A nanobody against dihydrofolate reductase from Phycisphaerae

The most distinctive residue of this site was the target's N-terminal methionine, which offered a binder both a flexible hydrophobic side chain and an accessible backbone. It lay beside a patch of isoleucines and leucine ringed by acidic residues. The target was dihydrofolate reductase from Phycisphaerae, and the binder was a nanobody. Structures and effects on binding were all computed, not measured.

Target sequence: MRISLIVAAAENHVIGRDGDLPWHLPADLRYFKNTTMGHPVIMGRRTWESFDGGLPGRRCIVLSRNPQLELEGAATAGSLEEAIQMAGEAEELFIAGGGEIYRIAMEQELADRILLTRIHATVEGDATFSPLDPQVWRCDSRDRRDADDRNEYACSFESWLRS

Starting nanobody: EVQLVESGGGLVQTGDSLRLSCAASGSTGSFSNMAWFRQAPGKQRELVARVFRAGLTIYADFAKVRFTISRDTAKQTVYLQMSSLRPEDTAVYYCAVDYGAEEYWGQGTQVTVSS

Numbering ran sequentially along each chain, not by an antibody scheme. At the start, the binder's CDR2 loop covered the hydrophobic patch, with F52 against target I3, I84 and L110, and L56 and I58 along the helix bearing target E81 and Q85. Binder S32, in CDR1, hydrogen-bonded to target D112, and binder D98, in CDR3, to the backbone of target M1. Framework residues F37 and L47 rested against target E89. Every mutation below was made in the binder, on the current lead, which at first was the starting design.

Mutant 1. Carrying S32N and R50F, the modelled complex appeared less stable than the current lead. S32 had hydrogen-bonded to target D112, while R50, in CDR2, had only grazed target M1. The mutant could not be placed reliably on the target, so there were no new contacts to explain the loss or to separate the two mutations.

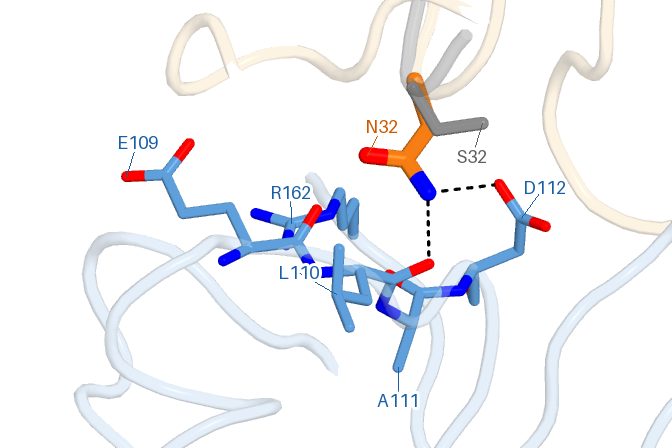
S32N near target L110, D112 and R162, with the old side chain in gray, the new one in orange and the target's residues in blue. Each close-up shows one of several predicted models, with close polar atoms joined by dashes; a bond that most other predictions lack is treated as absent in the text.

Mutant 2. Compared with the current lead, F52W was predicted to bind far more strongly. Tryptophan kept the phenylalanine's contacts with target I3, I84 and L110 and also reached M1. Its larger ring probably covered the hydrophobic patch more completely, outweighing the loss of a salt bridge between binder R53 and target E109. This mutant became the current lead.

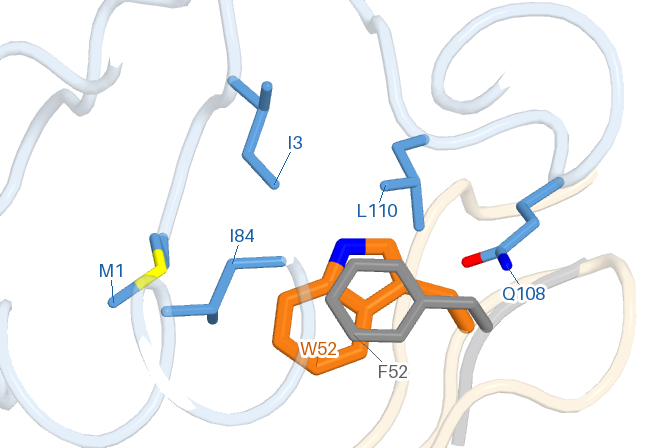
F52W with target M1, I3, I84 and L110.

Mutant 3. It seemed that S32H left predicted affinity lower. Histidine kept the hydrogen bond to target D112, added one to the L110 backbone and leaned against both residues, and the R53 salt bridge returned. However, binder N33 lost its hydrogen bond to the target M1 backbone, and D98 no longer lay against M1. The bulky ring may have gained its own contacts at its neighbors' expense.

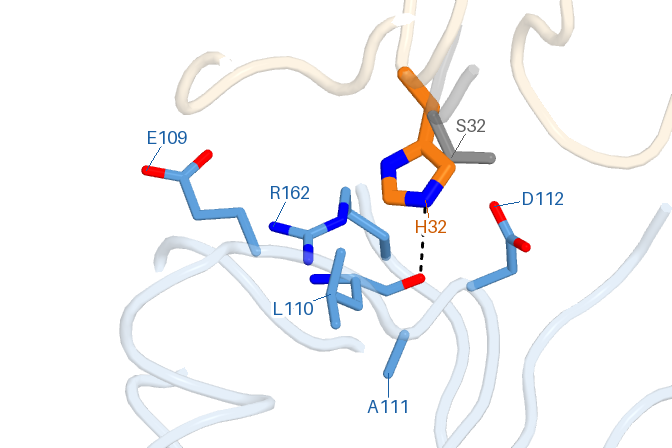
S32H with target L110 and D112.

Mutant 4. With L56I and E103Q, the computed complex looked far less stable than the current lead. Isoleucine added target I84 to the leucine's contacts with E81 and L110, while position 103, in CDR3, lost its faint touch on M1. The R53 salt bridge returned, but the N33 and D98 contacts with M1 suffered as in mutant 3, and binder A54 left target E109. Branching closer to the backbone might have shifted CDR2, though either mutation could have been responsible.

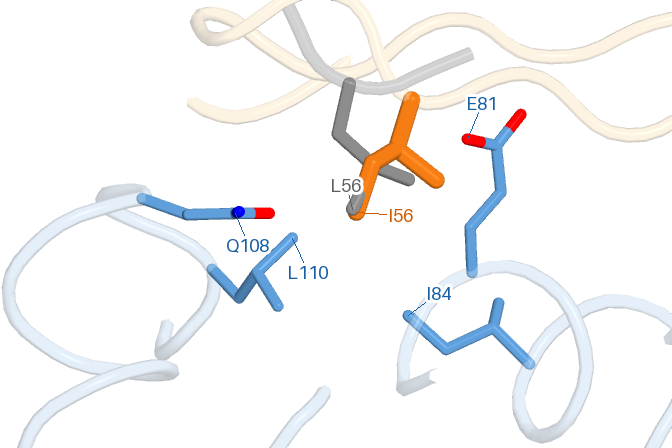
L56I with target E81, I84 and L110.

Mutant 5. T57A with D98V was about equivalent to the current lead in predicted binding. Position 57, in CDR2, only brushed target E81 before and after. Valine gave up the aspartate's hydrogen bond and packing with target M1 and settled against D112, while binder R50 closed on M1 and A54 left E109. Removing a negative charge near D112 may have offset the lost bond. The current lead stayed.

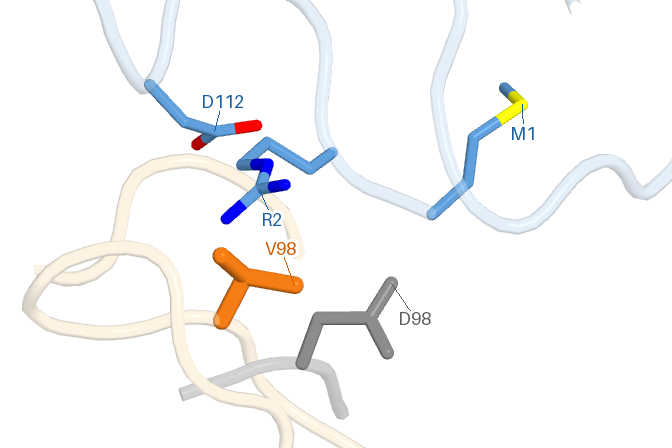
D98V with target M1, R2 and D112.

Mutant 6. Together, S32T, N33Q and G100E appeared to lower predicted affinity. Threonine kept the hydrogen bond to target D112 and added contact with R162, glutamine kept the bond to the M1 backbone, and position 100, in CDR3, had no lasting contact in either form. Binder R53 regained its salt bridge with target E109, but both R53 and A54 lost their packing against it. The cost could not be assigned to one mutation.

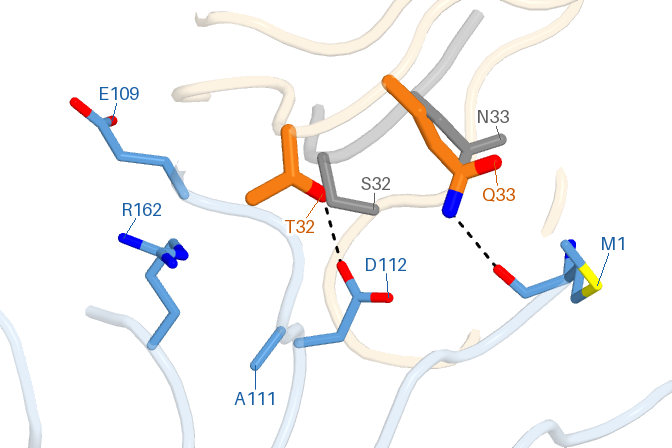
S32T and N33Q with target M1, D112 and R162.

Mutant 7. Bearing N33F, I58Y and E103Y, the modelled complex appeared far less stable than the current lead. N33 had bonded to the target M1 backbone, I58 had lain against I84 and Q85, and E103 had skimmed M1. No dependable binding arrangement emerged. Three aromatic rings may have crowded the interface, and phenylalanine could not make the asparagine's side-chain hydrogen bonds, but neither explanation was tested separately.

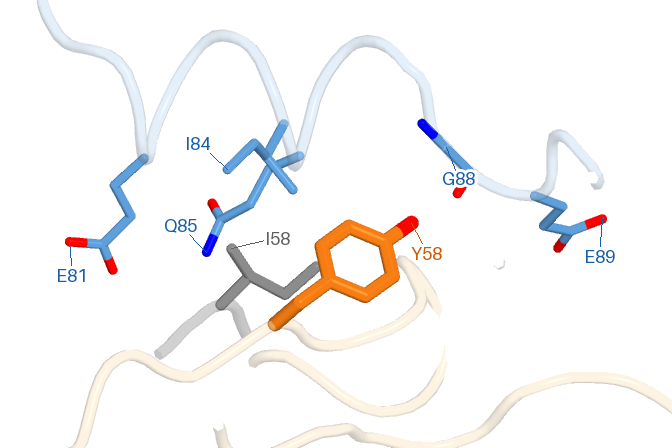
I58Y with target E81, I84, Q85 and E89.

Mutant 8. Against the current lead, Y59T with D98W came out about equal in predicted strength. Position 59, in CDR2, bonded to target Q85 through its backbone, so the bond survived a new side chain. Tryptophan stayed against target M1 without the aspartate's hydrogen bond, and binder R50 gained contact with M1 but lost a salt bridge to E89. As in mutant 5, the aspartate seemed dispensable, yet the current lead was kept.

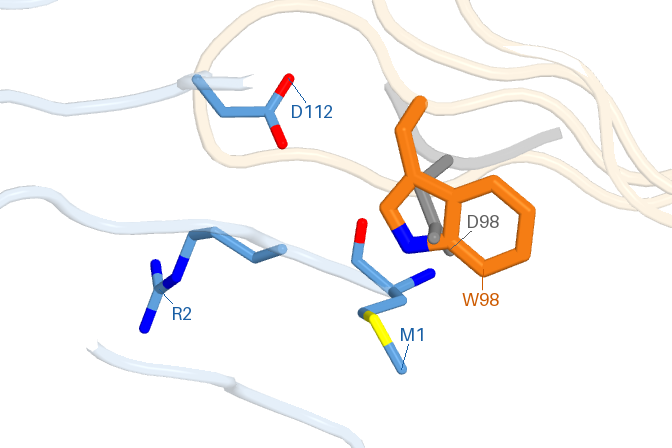
D98W with target M1, R2 and D112.

Mutant 9. N33Q alone seemed to leave predicted affinity lower. Glutamine retained the hydrogen bond to the target M1 backbone and added one to D112, and the R53 salt bridge returned, but binder A54 again left target E109. The longer side chain may have nudged the loops out of their preferred fit. This mutation could also have accounted for the decline in mutant 6.

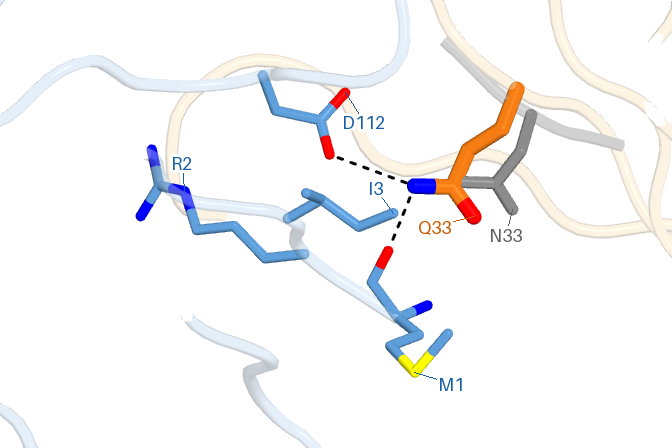
N33Q with target M1 and D112.

Mutant 10. Carrying N33H, D98K and E103Y, the predicted complex appeared far less stable than the current lead. Histidine lost the bond to the target M1 backbone and hardly reached that residue, while lysine left M1 for R2 and D112. Tyrosine picked up a bond to the M1 backbone, and once more the R53 salt bridge returned as A54 left E109. Loosening the hold of positions 33 and 98 on M1 was a plausible cause.

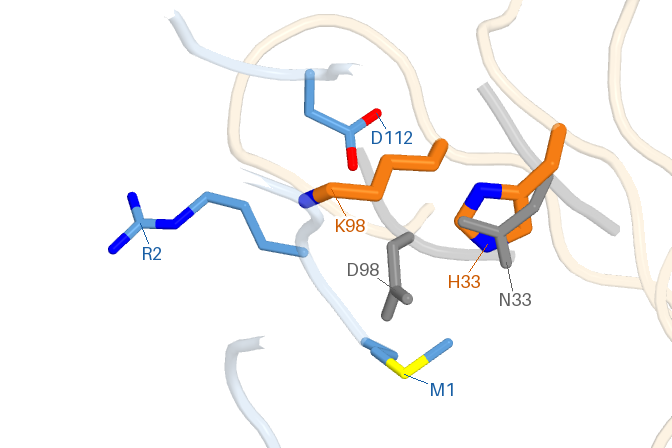
D98K and N33H with target M1, R2 and D112.

Mutant 11. Relative to the current lead, Y59L with D98Q was predicted to bind more strongly. Leucine preserved the backbone bond to target Q85. Glutamine extended the aspartate's packing and backbone hydrogen bonding from target M1 to R2, and binder E103 gained a bond to the M1 backbone, although I58 slipped off I84. A longer, neutral amide plausibly suited a backbone lying near acidic D112, but Y59L may also have contributed. Both mutations were carried forward.

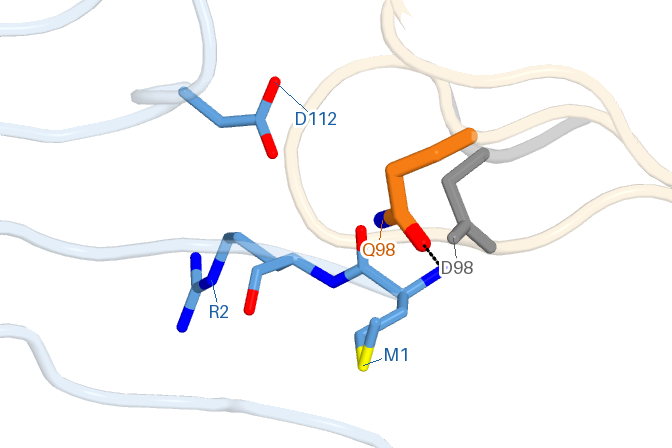
D98Q with target M1, R2 and D112.

Mutant 12. R50S, R53Y and T57A appeared to leave computed affinity far lower. The nanobody adopted a different pose: position 50 moved from target M1 to H24, position 53 from E109 and R162 to D52, and position 57 lost its slight contact with E81. Since T57A had been tolerated in mutant 5, removing the arginines from beside an acidic rim was the likelier cause.

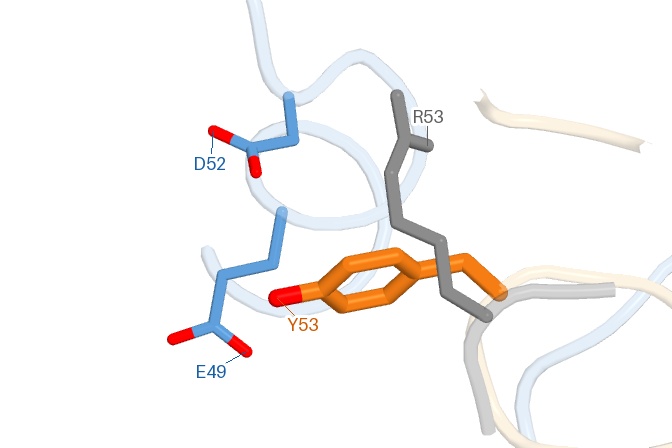
R53Y with target E49 and D52, the old binder laid onto the new pose.

Mutant 13. With A54H and E103D, the modelled complex looked far less stable than the current lead. Histidine touched target Q108 but not E109, where alanine had met both. The shorter aspartate lost the glutamate's bond to the M1 backbone. Binder F37 also came away from target E89, and Q98 stopped nestling against M1. Too much bulk at 54, too little reach at 103, or both could have been responsible.

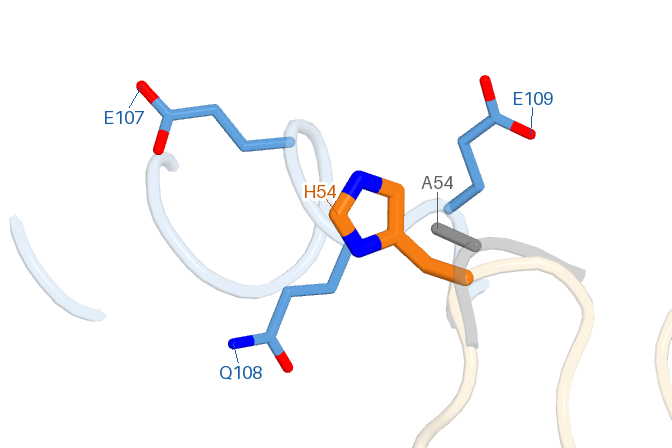
A54H with target E107, Q108 and E109.

Mutant 14. Set against the current lead, Q98N gave weaker predicted binding. Asparagine kept the hydrogen bond to the target M1 backbone, but lost the bond to R2 and the packing against both residues. The two amides differed by a single methylene, so this comparison suggested that glutamine's reach mattered.

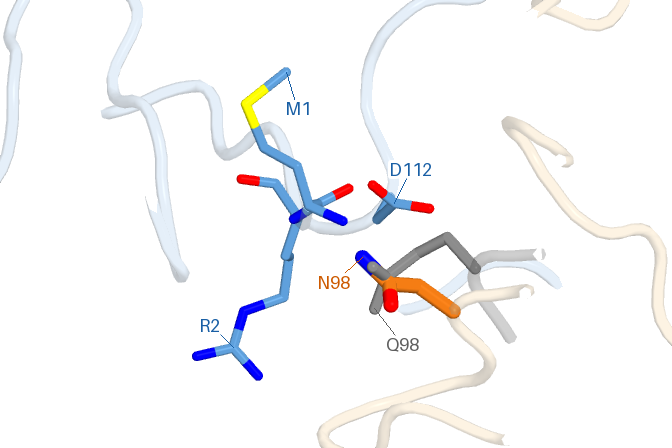
Q98N with target M1, R2 and D112.

Mutant 15. It seemed that S32T, R53K and A101M left predicted affinity higher. Threonine kept the bond to target D112 and added packing against D112 and R162. Lysine formed a salt bridge with target E109 and no longer sat close to the like-charged R162. Methionine, in CDR3, replaced an alanine that had scarcely reached target R2; it bonded to R2 through its backbone and lay along R2, R113 and L161. Binder L56 and I58 also gained contact with I84. Each change looked chemically helpful, but none was isolated. This mutant became the current lead.

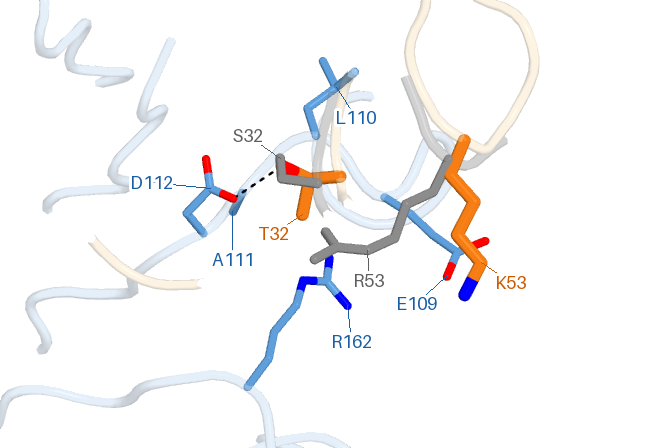
S32T and R53K with target E109, D112 and R162.

Mutant 16. Carrying L56K, T57S and L59Y, the computed complex appeared far less stable than the current lead. L56 had rested against target E81, I84 and L110, T57 had brushed E81, and L59 had bonded to Q85. The mutant found no convincing position on the target. Because position 57 had tolerated alanine and earlier leads had carried Y59, the main suspect was lysine's charge on the hydrophobic patch.

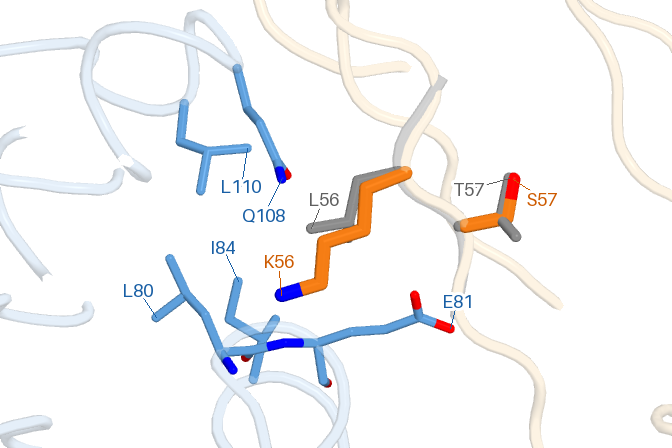
L56K and T57S with target E81, I84 and L110, the mutant laid onto the earlier design's pose.

The best design overall was mutant 15, which carried S32T, F52W, R53K, Y59L, D98Q and A101M. Its interface was modelled with confidence, and it was predicted to bind far more strongly than the starting nanobody.

Final nanobody: EVQLVESGGGLVQTGDSLRLSCAASGSTGSFTNMAWFRQAPGKQRELVARVWKAGLTILADFAKVRFTISRDTAKQTVYLQMSSLRPEDTAVYYCAVQYGMEEYWGQGTQVTVSS

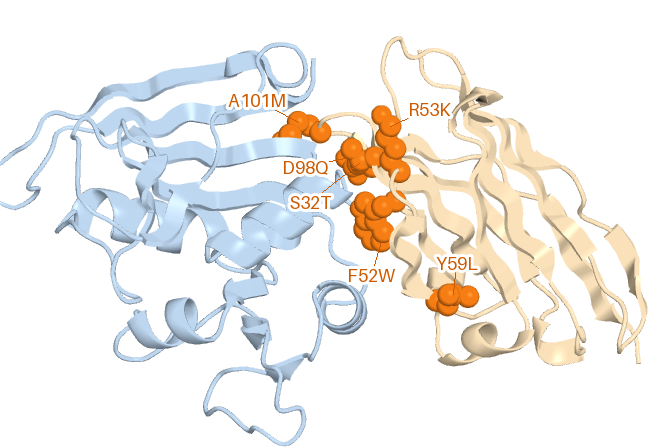
The whole final complex, with the target in pale blue, the binder in pale orange and the side chains that differ from the start as orange spheres.

The predictions favored, above all, a large aromatic at binder position 52 to cover target M1, I3, I84 and L110, flanked by aliphatic L56 and I58. They also favored polar groups of the right length along the target's N-terminal backbone: asparagine at 33, glutamine at 98 and, less certainly, glutamate at 103. Around the rim, the best design placed positive side chains at 50 and 53 against target E89 and E109, a small hydroxyl residue at 32 against D112, and methionine at 101 across R2, R113 and L161, although these were never isolated. Positions 57 and 59 seemed more forgiving.

The predictions disfavored histidine at 32, lengthening 33 and shortening the amide at 98. On evidence from combined mutations, they also argued against bulk at 54 or 58, charge or branching near the backbone at 56, and removing both positive charges at 50 and 53. An added hydrogen bond or salt bridge was no guarantee of predicted improvement, especially when it came with lost contact at target M1 or E109.